# Computed effects of binder substitutions at the proline- and tryptophan-rich face of a bacterial gamma-glutamylcyclotransferase

## The site and the starting design

The target is gamma-glutamylcyclotransferase from bacteria, and the binder is a 68-residue minibinder. The chosen site poses a mixed chemical problem. Much of it is a hydrophobic surface of prolines and tryptophans, which rewards close nonpolar contact. Beside this lies a polar region with acidic residues, an arginine and exposed backbone, where buried polar groups need partners. Structures and binding outcomes alike are computed here, and no experiment has yet tested them.

Target sequence: MTSEPNVIFTYGTLRPDLGDRPEAHAFRASATHLGPASFQGKLYAISWYPGVVDSTDPSDRVTGDLYEIGTGPDFFEKLDTYEGCAPPWPEPYEYIRAIRDVTFNGRTESAWIYLFNWPITNQTCIESGDFANHTPRSR

Starting binder sequence: MVEELARRIEEARTSEEVTRVFKRTWREYEESTDPEEQAGYTDLYVLAREKMMELLARELGIYFEPAN

In silico complex, binder last:
């Protein structure tokens, strides 16, 4: 029997210090910040917002934060829409919600994560793995 | 083709119009074997995403944006 995790790994503006949008505030009001965590993956600047893909290289680390989520039936429905991985957005969605291992307090934890789902062609890799220190996209 | 689709995205007045162009762009990407053409089409995905954010906010009265 497989149980779903009750934590979500955040790497963009849902992190505590990175965004002031009403949707980010609503997320944080319904969730509980647990602390910093990391994920084995590559971080890209997609636009003014980031995206993460899987990596098989253990040195590829993405810096983020874990939140414990609420158990309400609408939590992911609303978040999936906001993230662009549900209607009214057309398929193929920009992100997919998946379960991955993350490192938290020196331990491996299963967590939800939004992974970037479109092809990477010209996007800039954020080599530090930390969106907090990234300059917003140039225009 | 890429320039024509970009113009259609930018001139769209409804999310339905953007959706039609987005799906056309995705099909063109999938059929292309030219990396430069493919990069042009993926640039259009981002353009369509930004226009869709604008139109859905107007049509639904709420803001949609990836926060992650």
């Amino acid at each position: 029997m497989t149980s779903e995790p009750n934590v979500i790994f955040t790497y963009g503006t849902l992190r505590p210090d990175l965004g002031d949008r009403p949707e980010a505030h609503a997320f944080r009001a319904s969730a509980t910040h647990l602390g910093p965590a990391s994920f084995q993956g590559k971080l890209y600047a997609i636009s003014w917002y980031p995206g993460v893909v899987d990596s098989t290289d253990p040195s590829d680390r993405v810096t983020g934060d874990l939140y414990e989520i609420g158990t309400g039936p609408d939590f992911f429905e609303k978040l999936d829409t906001y993230e662009g991985c549900a209607p009214p957005w057309p398929e193929p969605y920009e992100y997919i919600r998946a379960i991955r291992d993350v490192t938290f307090n020196g331990r491996t934890e299963s967590a939800w994560i939004y992974l970037f789902n479109w092809p990477i062609t010209n996007q800039t890799c954020i080599e530090s793995g930390d969106f907090a220190n990234h300059t917003p996209r140039s225009r | 083709m890429v320039e024509e689709l970009a113009r259609r995205i930018e001139e769209a007045r409804t999310s339905e119009e953007v959706t039609r162009v987005f799906k056309r762009t995705w099909r063109e990407y999938e059929e292309s074997t030219d990396p430069e053409e493919q990069a042009g089409y993926t640039d259009l995905y981002v353009l369509a995403r930004e226009k869709m954010m604008e139109l859905l906010a107007r049509e639904l009265g709420i803001y949609f944006e990836p926060a992650n």

In the starting model, binder helices 2 and 3 cover the target's Pro90, Pro92, Trp118, Pro119 and Trp89. The binder's C-terminal loop, residues 65 to 68, reaches the target's Arg21, Thr13 and Tyr11. Binder Glu65 forms a salt bridge with target Arg21, and binder Arg49 forms one with target Glu94.

## Leu56 to Tyr with Phe64 to Leu

It is the Leu56 to Tyr, Phe64 to Leu variant that is assessed first, and its predicted binding is stronger than that of the starting design. On helix 3, Leu56 packs against the target's Pro88 and Trp89; Tyr56 keeps both contacts and adds a hydrogen bond to the backbone of Pro88. In the loop, Phe64 makes only marginal contact, whereas Leu64 packs against target Thr81, Pro88 and Trp89. The smaller side chain possibly fits better, but the two effects are not separated. Both substitutions are carried forward.

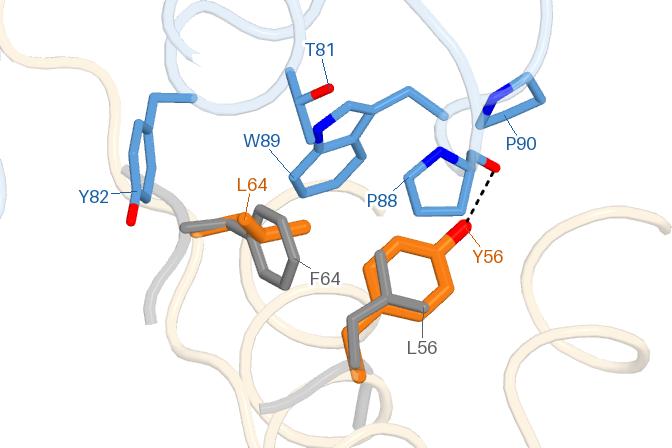
Close-up of Leu56 to Tyr and Phe64 to Leu near target residues Pro88, Trp89 and Thr81, with the old side chains in gray, the new ones in orange and the target's residues in blue. The close-ups each come from a single predicted structure, whose polar contacts are dashed; only those that persist from model to model count as bonds in the text.

## Met53 to Phe with Glu65 to Gln

Per the model, combining Met53 to Phe with Glu65 to Gln probably impairs recognition of the target severely. Met53, on helix 3, packs against target Trp48, while Phe53 only grazes Arg21 and Trp89. Glu65 holds target Arg21 through a salt bridge and hydrogen-bonds to Trp48; Gln65 retains only marginal contacts. Loss of the negative charge opposite Arg21 likely contributes, though the share of each substitution is unknown. The working design is unchanged.

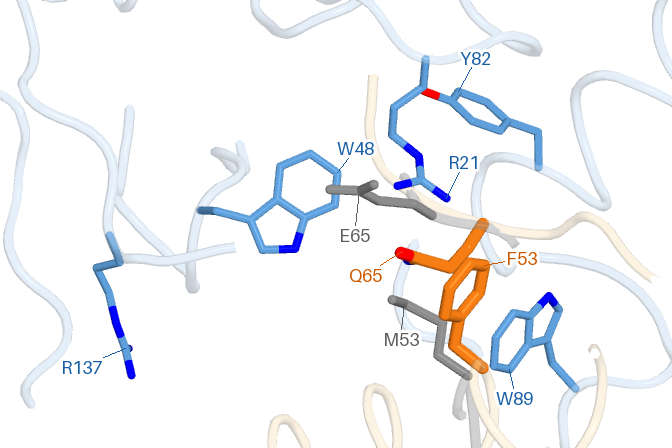
Close-up of Met53 to Phe and Glu65 to Gln, with target residues Arg21, Trp48, Tyr82 and Trp89 drawn.

## Met52 to Leu

The Met52 to Leu variant, modelled in complex with the target, is seemingly no different as a binder. Both side chains, on helix 3, pack against the target's Trp89 and Pro90. Binder Ala39 gains a backbone hydrogen bond to target Asn122, without a visible benefit. Leucine and methionine are both flexible and nonpolar, which plausibly explains the tie. The working design keeps Met52.

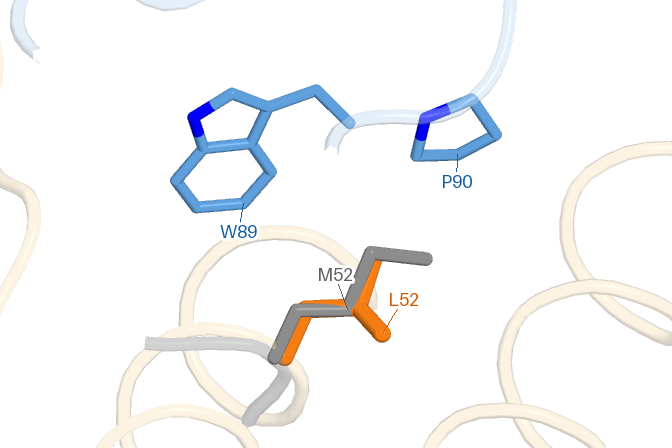
Close-up of Met52 to Leu beside target residues Trp89 and Pro90.

## Leu64 to Asn with Ala67 to Phe

Once Leu64 to Asn and Ala67 to Phe are made together, the binder is expected to grip the target more loosely than the working design does. Leu64 packs against target Thr81, Pro88 and Trp89; Asn64 touches only Tyr82. Near the chain's end, Phe67 keeps the backbone pairing with target Thr13 and adds contacts with Arg21 and Glu23, but loses the backbone hydrogen bond to Glu83. Binder Arg49 also loses its contacts with target Tyr49. A polar side chain at 64 is probably a poor match for the nonpolar surface there, although the pair leaves blame unassigned. Neither substitution is kept.

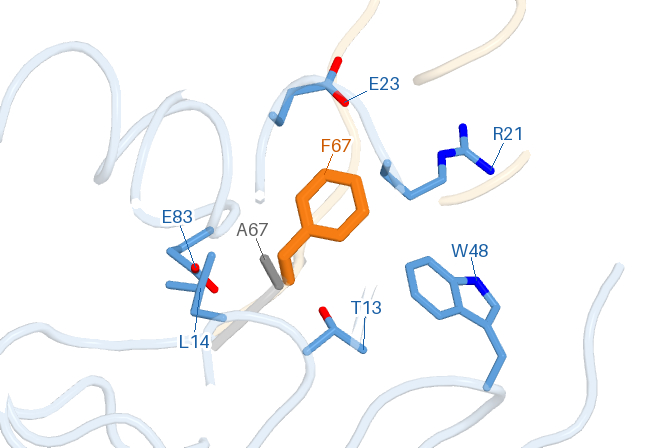
Close-up of Ala67 to Phe, with target residues Thr13, Leu14, Arg21, Glu23 and Glu83 drawn.

## Pro66 to Val with Asn68 to Trp

Relative to the working design, Pro66 to Val with Asn68 to Trp is predicted to strongly disfavor complex formation. Pro66 packs against the target's Tyr49 and Tyr95; Val66 touches Trp48 and Tyr49 instead. Asn68, the last residue, pairs through its backbone with target Tyr11 and Gly12. Trp68 loses that pairing, keeping a hydrogen bond to Glu83 and packing against Glu83 and Tyr95. Binder Ala67 also loses its backbone pairing with target Thr13, and binder Glu65 comes near target Glu23, a like charge. The bulk of tryptophan may displace the chain end, but the valine could share responsibility. The working design stands.

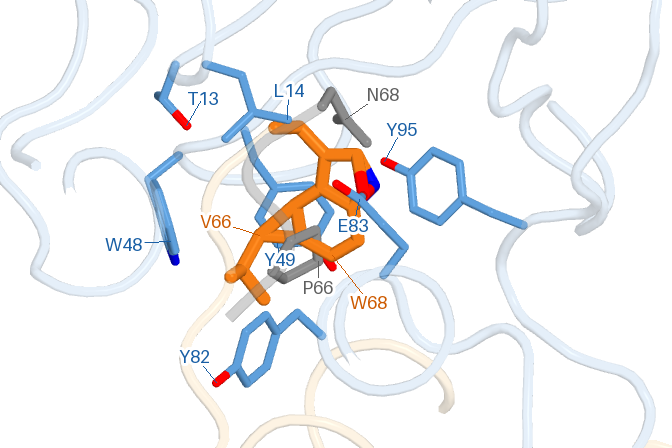
Close-up of Pro66 to Val and Asn68 to Trp, with target residues Trp48, Tyr49, Glu83 and Tyr95 among those drawn.

## Ala39 to Leu with Glu65 to Asp

It is the Ala39 to Leu, Glu65 to Asp variant whose binding is assessed here, and that binding is predicted to be weaker than the working design's. On helix 3, both Ala39 and Leu39 pack against target Asn122. Asp65 preserves the salt bridge with target Arg21 and adds one with Arg139, but loses the hydrogen bond to Trp48. Aspartate's shorter side chain may account for that loss; the contacts do not show which substitution matters more. Glu65 and Ala39 remain.

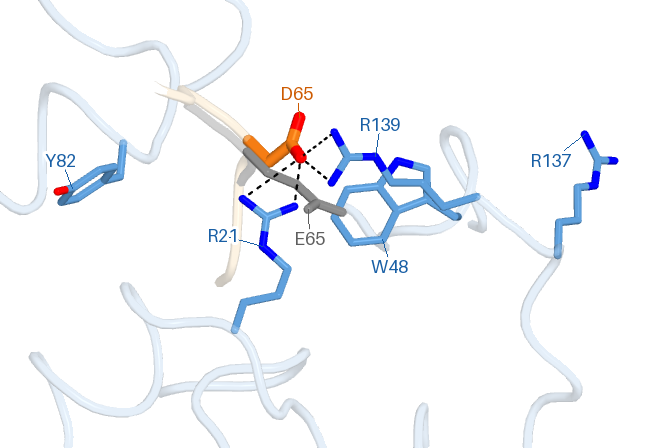
Close-up of Glu65 to Asp, with target residues Arg21, Trp48, Tyr82 and Arg139 among those drawn.

## Phe22 to Leu with Leu64 to Pro

Per the model, Phe22 to Leu with Leu64 to Pro probably impairs recognition of the target by a wide margin. In the working design, Phe22 on helix 2 packs against target Pro90, Pro92 and Trp118, and Leu64 against Thr81, Pro88 and Trp89. The variant's predicted arrangement is too uncertain for its new contacts to be read. Losing an aromatic ring among prolines may hurt, as may proline's rigidity in the loop, but this pair cannot tell them apart. Both substitutions are dropped.

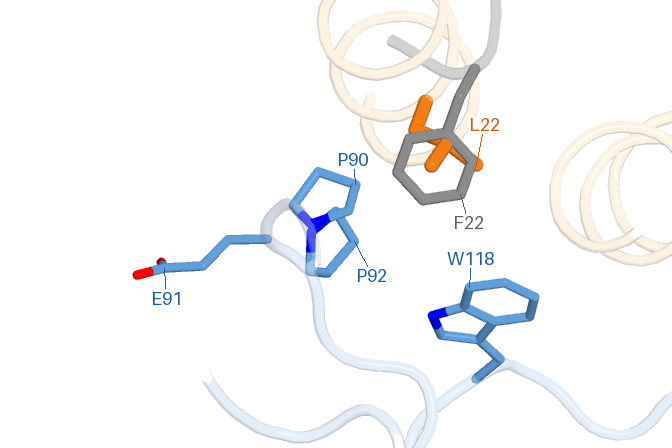
Close-up of Phe22 to Leu, with target residues Pro90, Glu91, Pro92 and Trp118 drawn.

## Ile62 to Thr with Ala67 to Leu

The Ile62 to Thr, Ala67 to Leu variant, modelled in complex with the target, is seemingly a stronger binder. Ile62, in the loop, has no lasting target contact, and Thr62 only brushes Tyr82. Leu67 retains Ala67's backbone hydrogen bonds to target Thr13 and Glu83, as well as its packing against Leu14, and also reaches Arg21, Glu23 and Tyr82. The larger nonpolar surface at 67 is a likely contributor, though the pair was not split. Both substitutions join the working design.

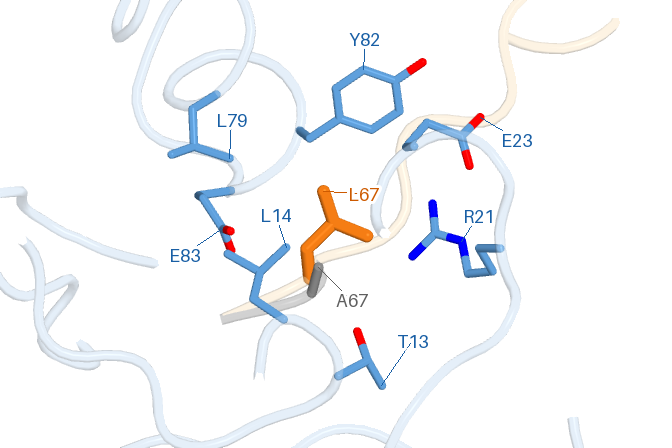
Close-up of Ala67 to Leu, with target residues Leu14, Arg21, Glu23, Tyr82 and Glu83 among those drawn.

## Tyr45 to Met

Once Tyr45 to Met is made, the binder is expected to grip the target more tightly than the previous working design does. Tyr45, on helix 3, packs against target Trp118 and Pro119. Met45 keeps only the Trp118 contact, while neighboring binder Val46 now packs against Trp118 too. Slender, flexible methionine may leave room for Val46, an inference that would offset the lost Pro119 contact. This single substitution is carried forward.

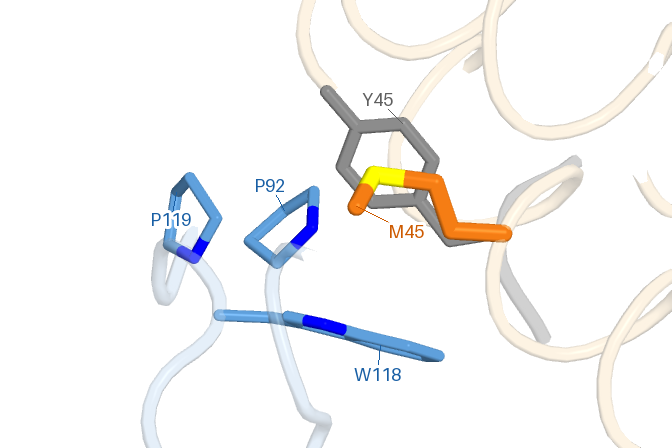
Close-up of Tyr45 to Met beside target residues Pro92, Trp118 and Pro119.

## Glu65 to Gln with Leu67 to Gly

Relative to the working design, Glu65 to Gln with Leu67 to Gly is predicted to disfavor complex formation. Glu65 loses its salt bridge with target Arg21 and its hydrogen bond to Trp48; Leu67 loses its backbone bonds to Thr13 and Glu83 and its side-chain packing. Neither replacement holds a stable target contact. Removing both a charge and a nonpolar side chain plausibly frees the loop, but the effects are inseparable. The working design is retained.

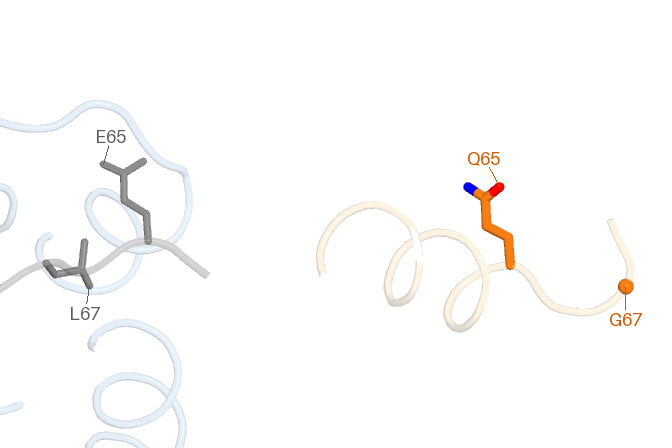
Close-up of Glu65 to Gln and Leu67 to Gly, with the old binder laid onto the new pose and no target residue close enough to be drawn.

## Tyr63 to Phe with Leu67 to Tyr

It is the Tyr63 to Phe, Leu67 to Tyr variant whose binding is assessed next, and that binding is predicted to be weaker than the working design's. Tyr63 has only fleeting contacts with target Arg21, Trp48 and Tyr82, and Phe63 has none that last. Tyr67 loses all of Leu67's contacts, including the backbone bonds to Thr13 and Glu83. Binder Glu65 also loses its packing against target Arg21 and its contacts with Trp48. Tyrosine's bulk at 67 may be hard to accommodate, but the companion change leaves doubt. Neither substitution is adopted.

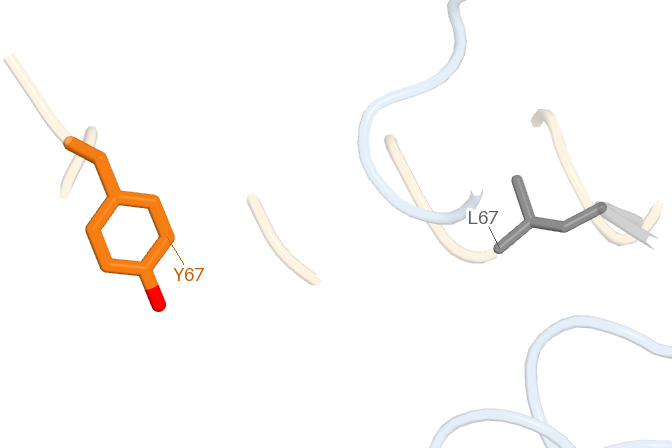
Close-up of Leu67 to Tyr, with the old binder laid onto the new pose and no target residue close enough to be drawn.

## Tyr56 to Phe with Tyr63 to Asn

Per the model, Tyr56 to Phe with Tyr63 to Asn probably leaves recognition of the target intact. Phe56 keeps the packing against target Pro88 and Trp89 but loses Tyr56's hydrogen bond to the backbone of Pro88. Asn63 gains a backbone hydrogen bond to target Arg21, as does binder Pro66. Binder Arg49 exchanges a bond to the backbone of target Tyr82 for one to Tyr49. These gains may balance the losses. The working design keeps both tyrosines.

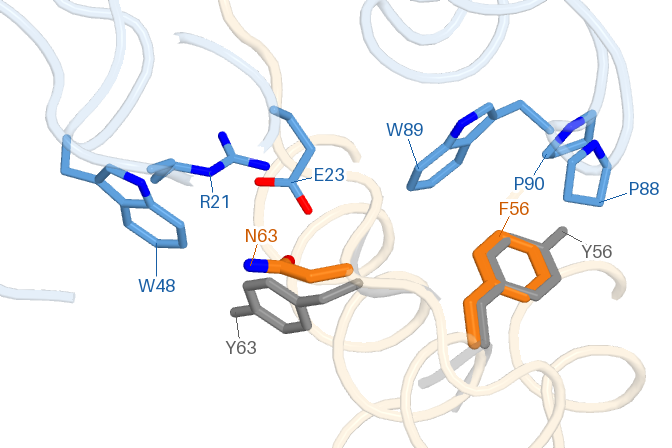
Close-up of Tyr56 to Phe and Tyr63 to Asn, with target residues Arg21, Trp48, Pro88 and Trp89 among those drawn.

## Thr42 to Leu with Met52 to Ile

The Thr42 to Leu, Met52 to Ile variant, modelled in complex with the target, is seemingly a weaker binder. Leu42, on helix 3, still packs against target Pro119 and Thr121 but cannot make Thr42's hydrogen bond to Thr121. Ile52 keeps Met52's contacts with target Trp89 and Pro90. Binder Arg49 also loses its bond to the backbone of target Tyr82. The missing polar group at 42 is a reasonable suspect, not an isolated cause. Both original residues stay.

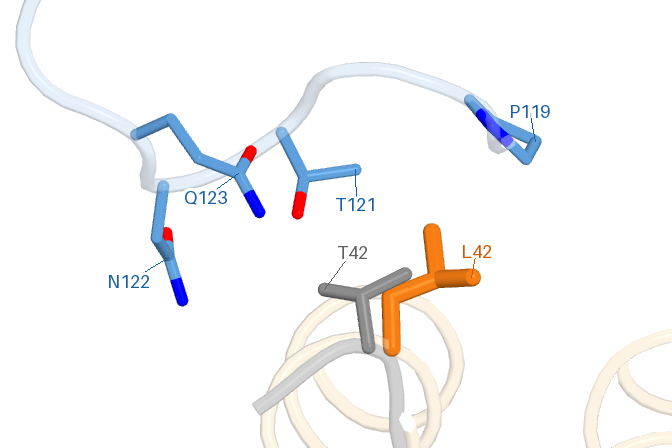
Close-up of Thr42 to Leu, with target residues Pro119, Thr121, Asn122 and Gln123 drawn.

## Met45 to Glu with Pro66 to Trp

Once Met45 to Glu and Pro66 to Trp are made together, the binder is expected to grip the target far more loosely than the working design does. Glu45 still touches target Trp118, but Trp66 loses Pro66's contacts with Tyr49 and Tyr95 and finds no stable replacement. The whole pose shifts, and binder Glu50 and Met53 both lose target Trp48. A bulky residue at 66 may force this movement, while a charge against Trp118 may also cost binding. The working design is unchanged.

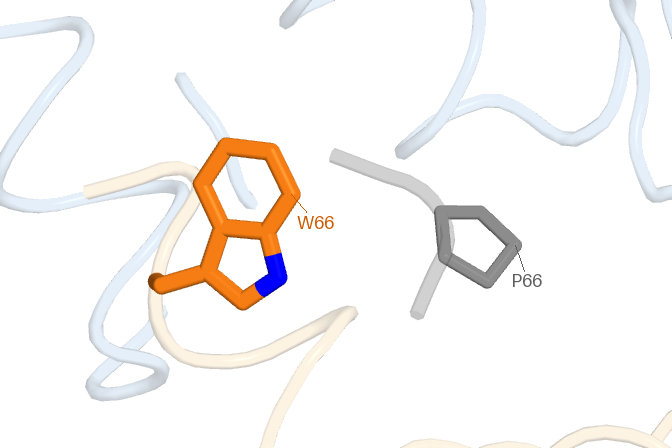
Close-up of Pro66 to Trp, with the old binder laid onto the new pose and no target residue close enough to be drawn.

## Asn68 to Met

Relative to the working design, Asn68 to Met is predicted to leave complex formation unaffected. Met68 retains the backbone pairing with target Tyr11 and Gly12 and the backbone hydrogen bond to Glu83. It gives up a further hydrogen bond to Glu83 but packs more widely, adding Pro50, Glu83 and Tyr114. Added nonpolar contact probably compensates for lost polarity. Asn68 remains.

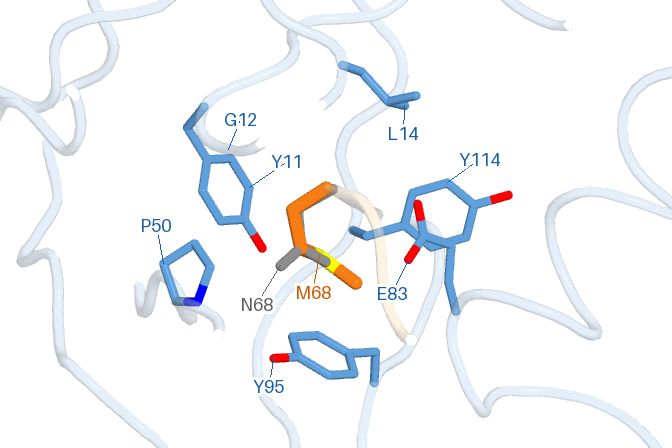
Close-up of Asn68 to Met, with target residues Tyr11, Pro50, Glu83, Tyr95 and Tyr114 among those drawn.

## Thr42 to Arg with Pro66 to Trp

It is the Thr42 to Arg, Pro66 to Trp variant whose binding is assessed here, and that binding is predicted to be far weaker than the working design's. Arg42 hydrogen-bonds to the backbone of target Thr121 and to Gln123, but loses the packing against Pro119. Trp66 leaves Tyr49 and Tyr95 for target Glu23, Ala26, Phe27, Lys78 and Leu79. Binder Leu67 loses its backbone bond to target Glu83, and Glu65 its bond to Trp48. Trp66's size probably pulls the loop out of place, though Arg42 may contribute. Neither substitution is kept.

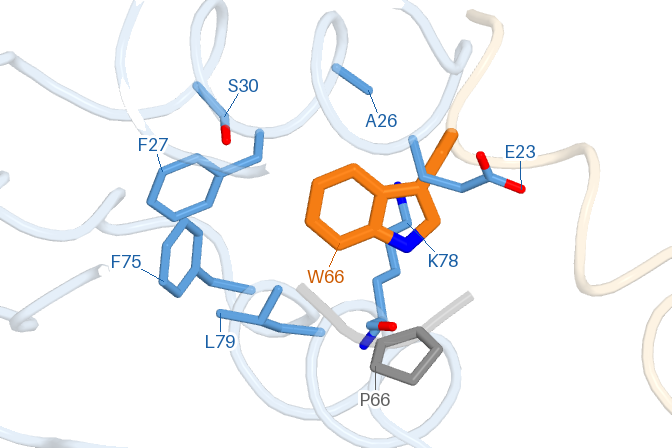
Close-up of Pro66 to Trp, with the old binder laid onto the new pose and target residues Glu23, Ala26, Phe27, Lys78 and Leu79 among those drawn.

## The resulting design

The best design overall is the one reached with Tyr45 to Met. It also carries Leu56 to Tyr, Ile62 to Thr, Phe64 to Leu and Ala67 to Leu, and its predicted binding is far better than that of the starting design.

Final binder sequence: MVEELARRIEEARTSEEVTRVFKRTWREYEESTDPEEQAGYTDLMVLAREKMMELYARELGTYLEPLN

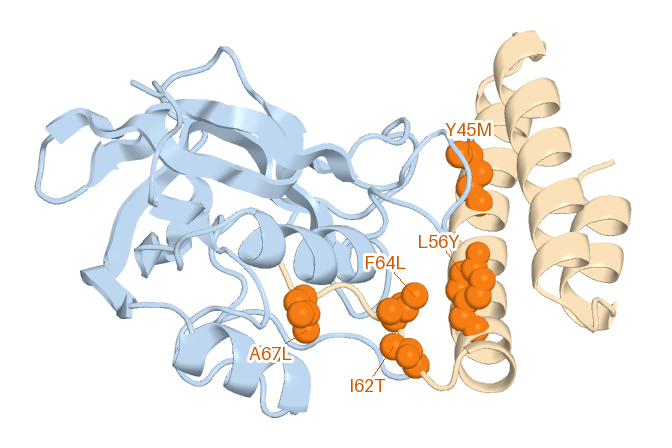
The whole final complex, with the target in pale blue, the binder in pale orange and the side chains that differ from the start shown as orange spheres.

## What this target wants from a binder

The predictions favor a nonpolar helical face against the target's prolines and tryptophans. Position 45 suits methionine better than tyrosine, a comparison made in isolation. Position 52 accepts methionine or leucine equally. Position 56 appears to need an aromatic ring or similar nonpolar bulk more than a hydroxyl group, since phenylalanine is tolerated alongside a second change. Phe22 and Met53 are best left in place, though their replacements were tested only in pairs. Thr42, which combines packing with a hydrogen bond, also looks worth keeping.

In the loop, the predictions favor glutamate at 65, facing target Arg21: glutamine and the shorter aspartate both appear only in weaker variants, always with a partner substitution. Leucine is the best-supported choice at 64 and 67; asparagine or proline at 64, and glycine, phenylalanine or tyrosine at 67, all accompany losses. Proline at 66 seems important, because valine and tryptophan there occur only in much weaker variants. At 68, the backbone pairing appears to matter more than the side chain: methionine preserves it and ties, whereas tryptophan loses it in a much weaker pair.

The main things to avoid are bulky aromatics in the last three loop positions, loss of the negative charge at 65, and polar replacements where the binder meets Pro88 and Trp89. Most of these cautions rest on paired substitutions, so single changes would be needed to confirm each one.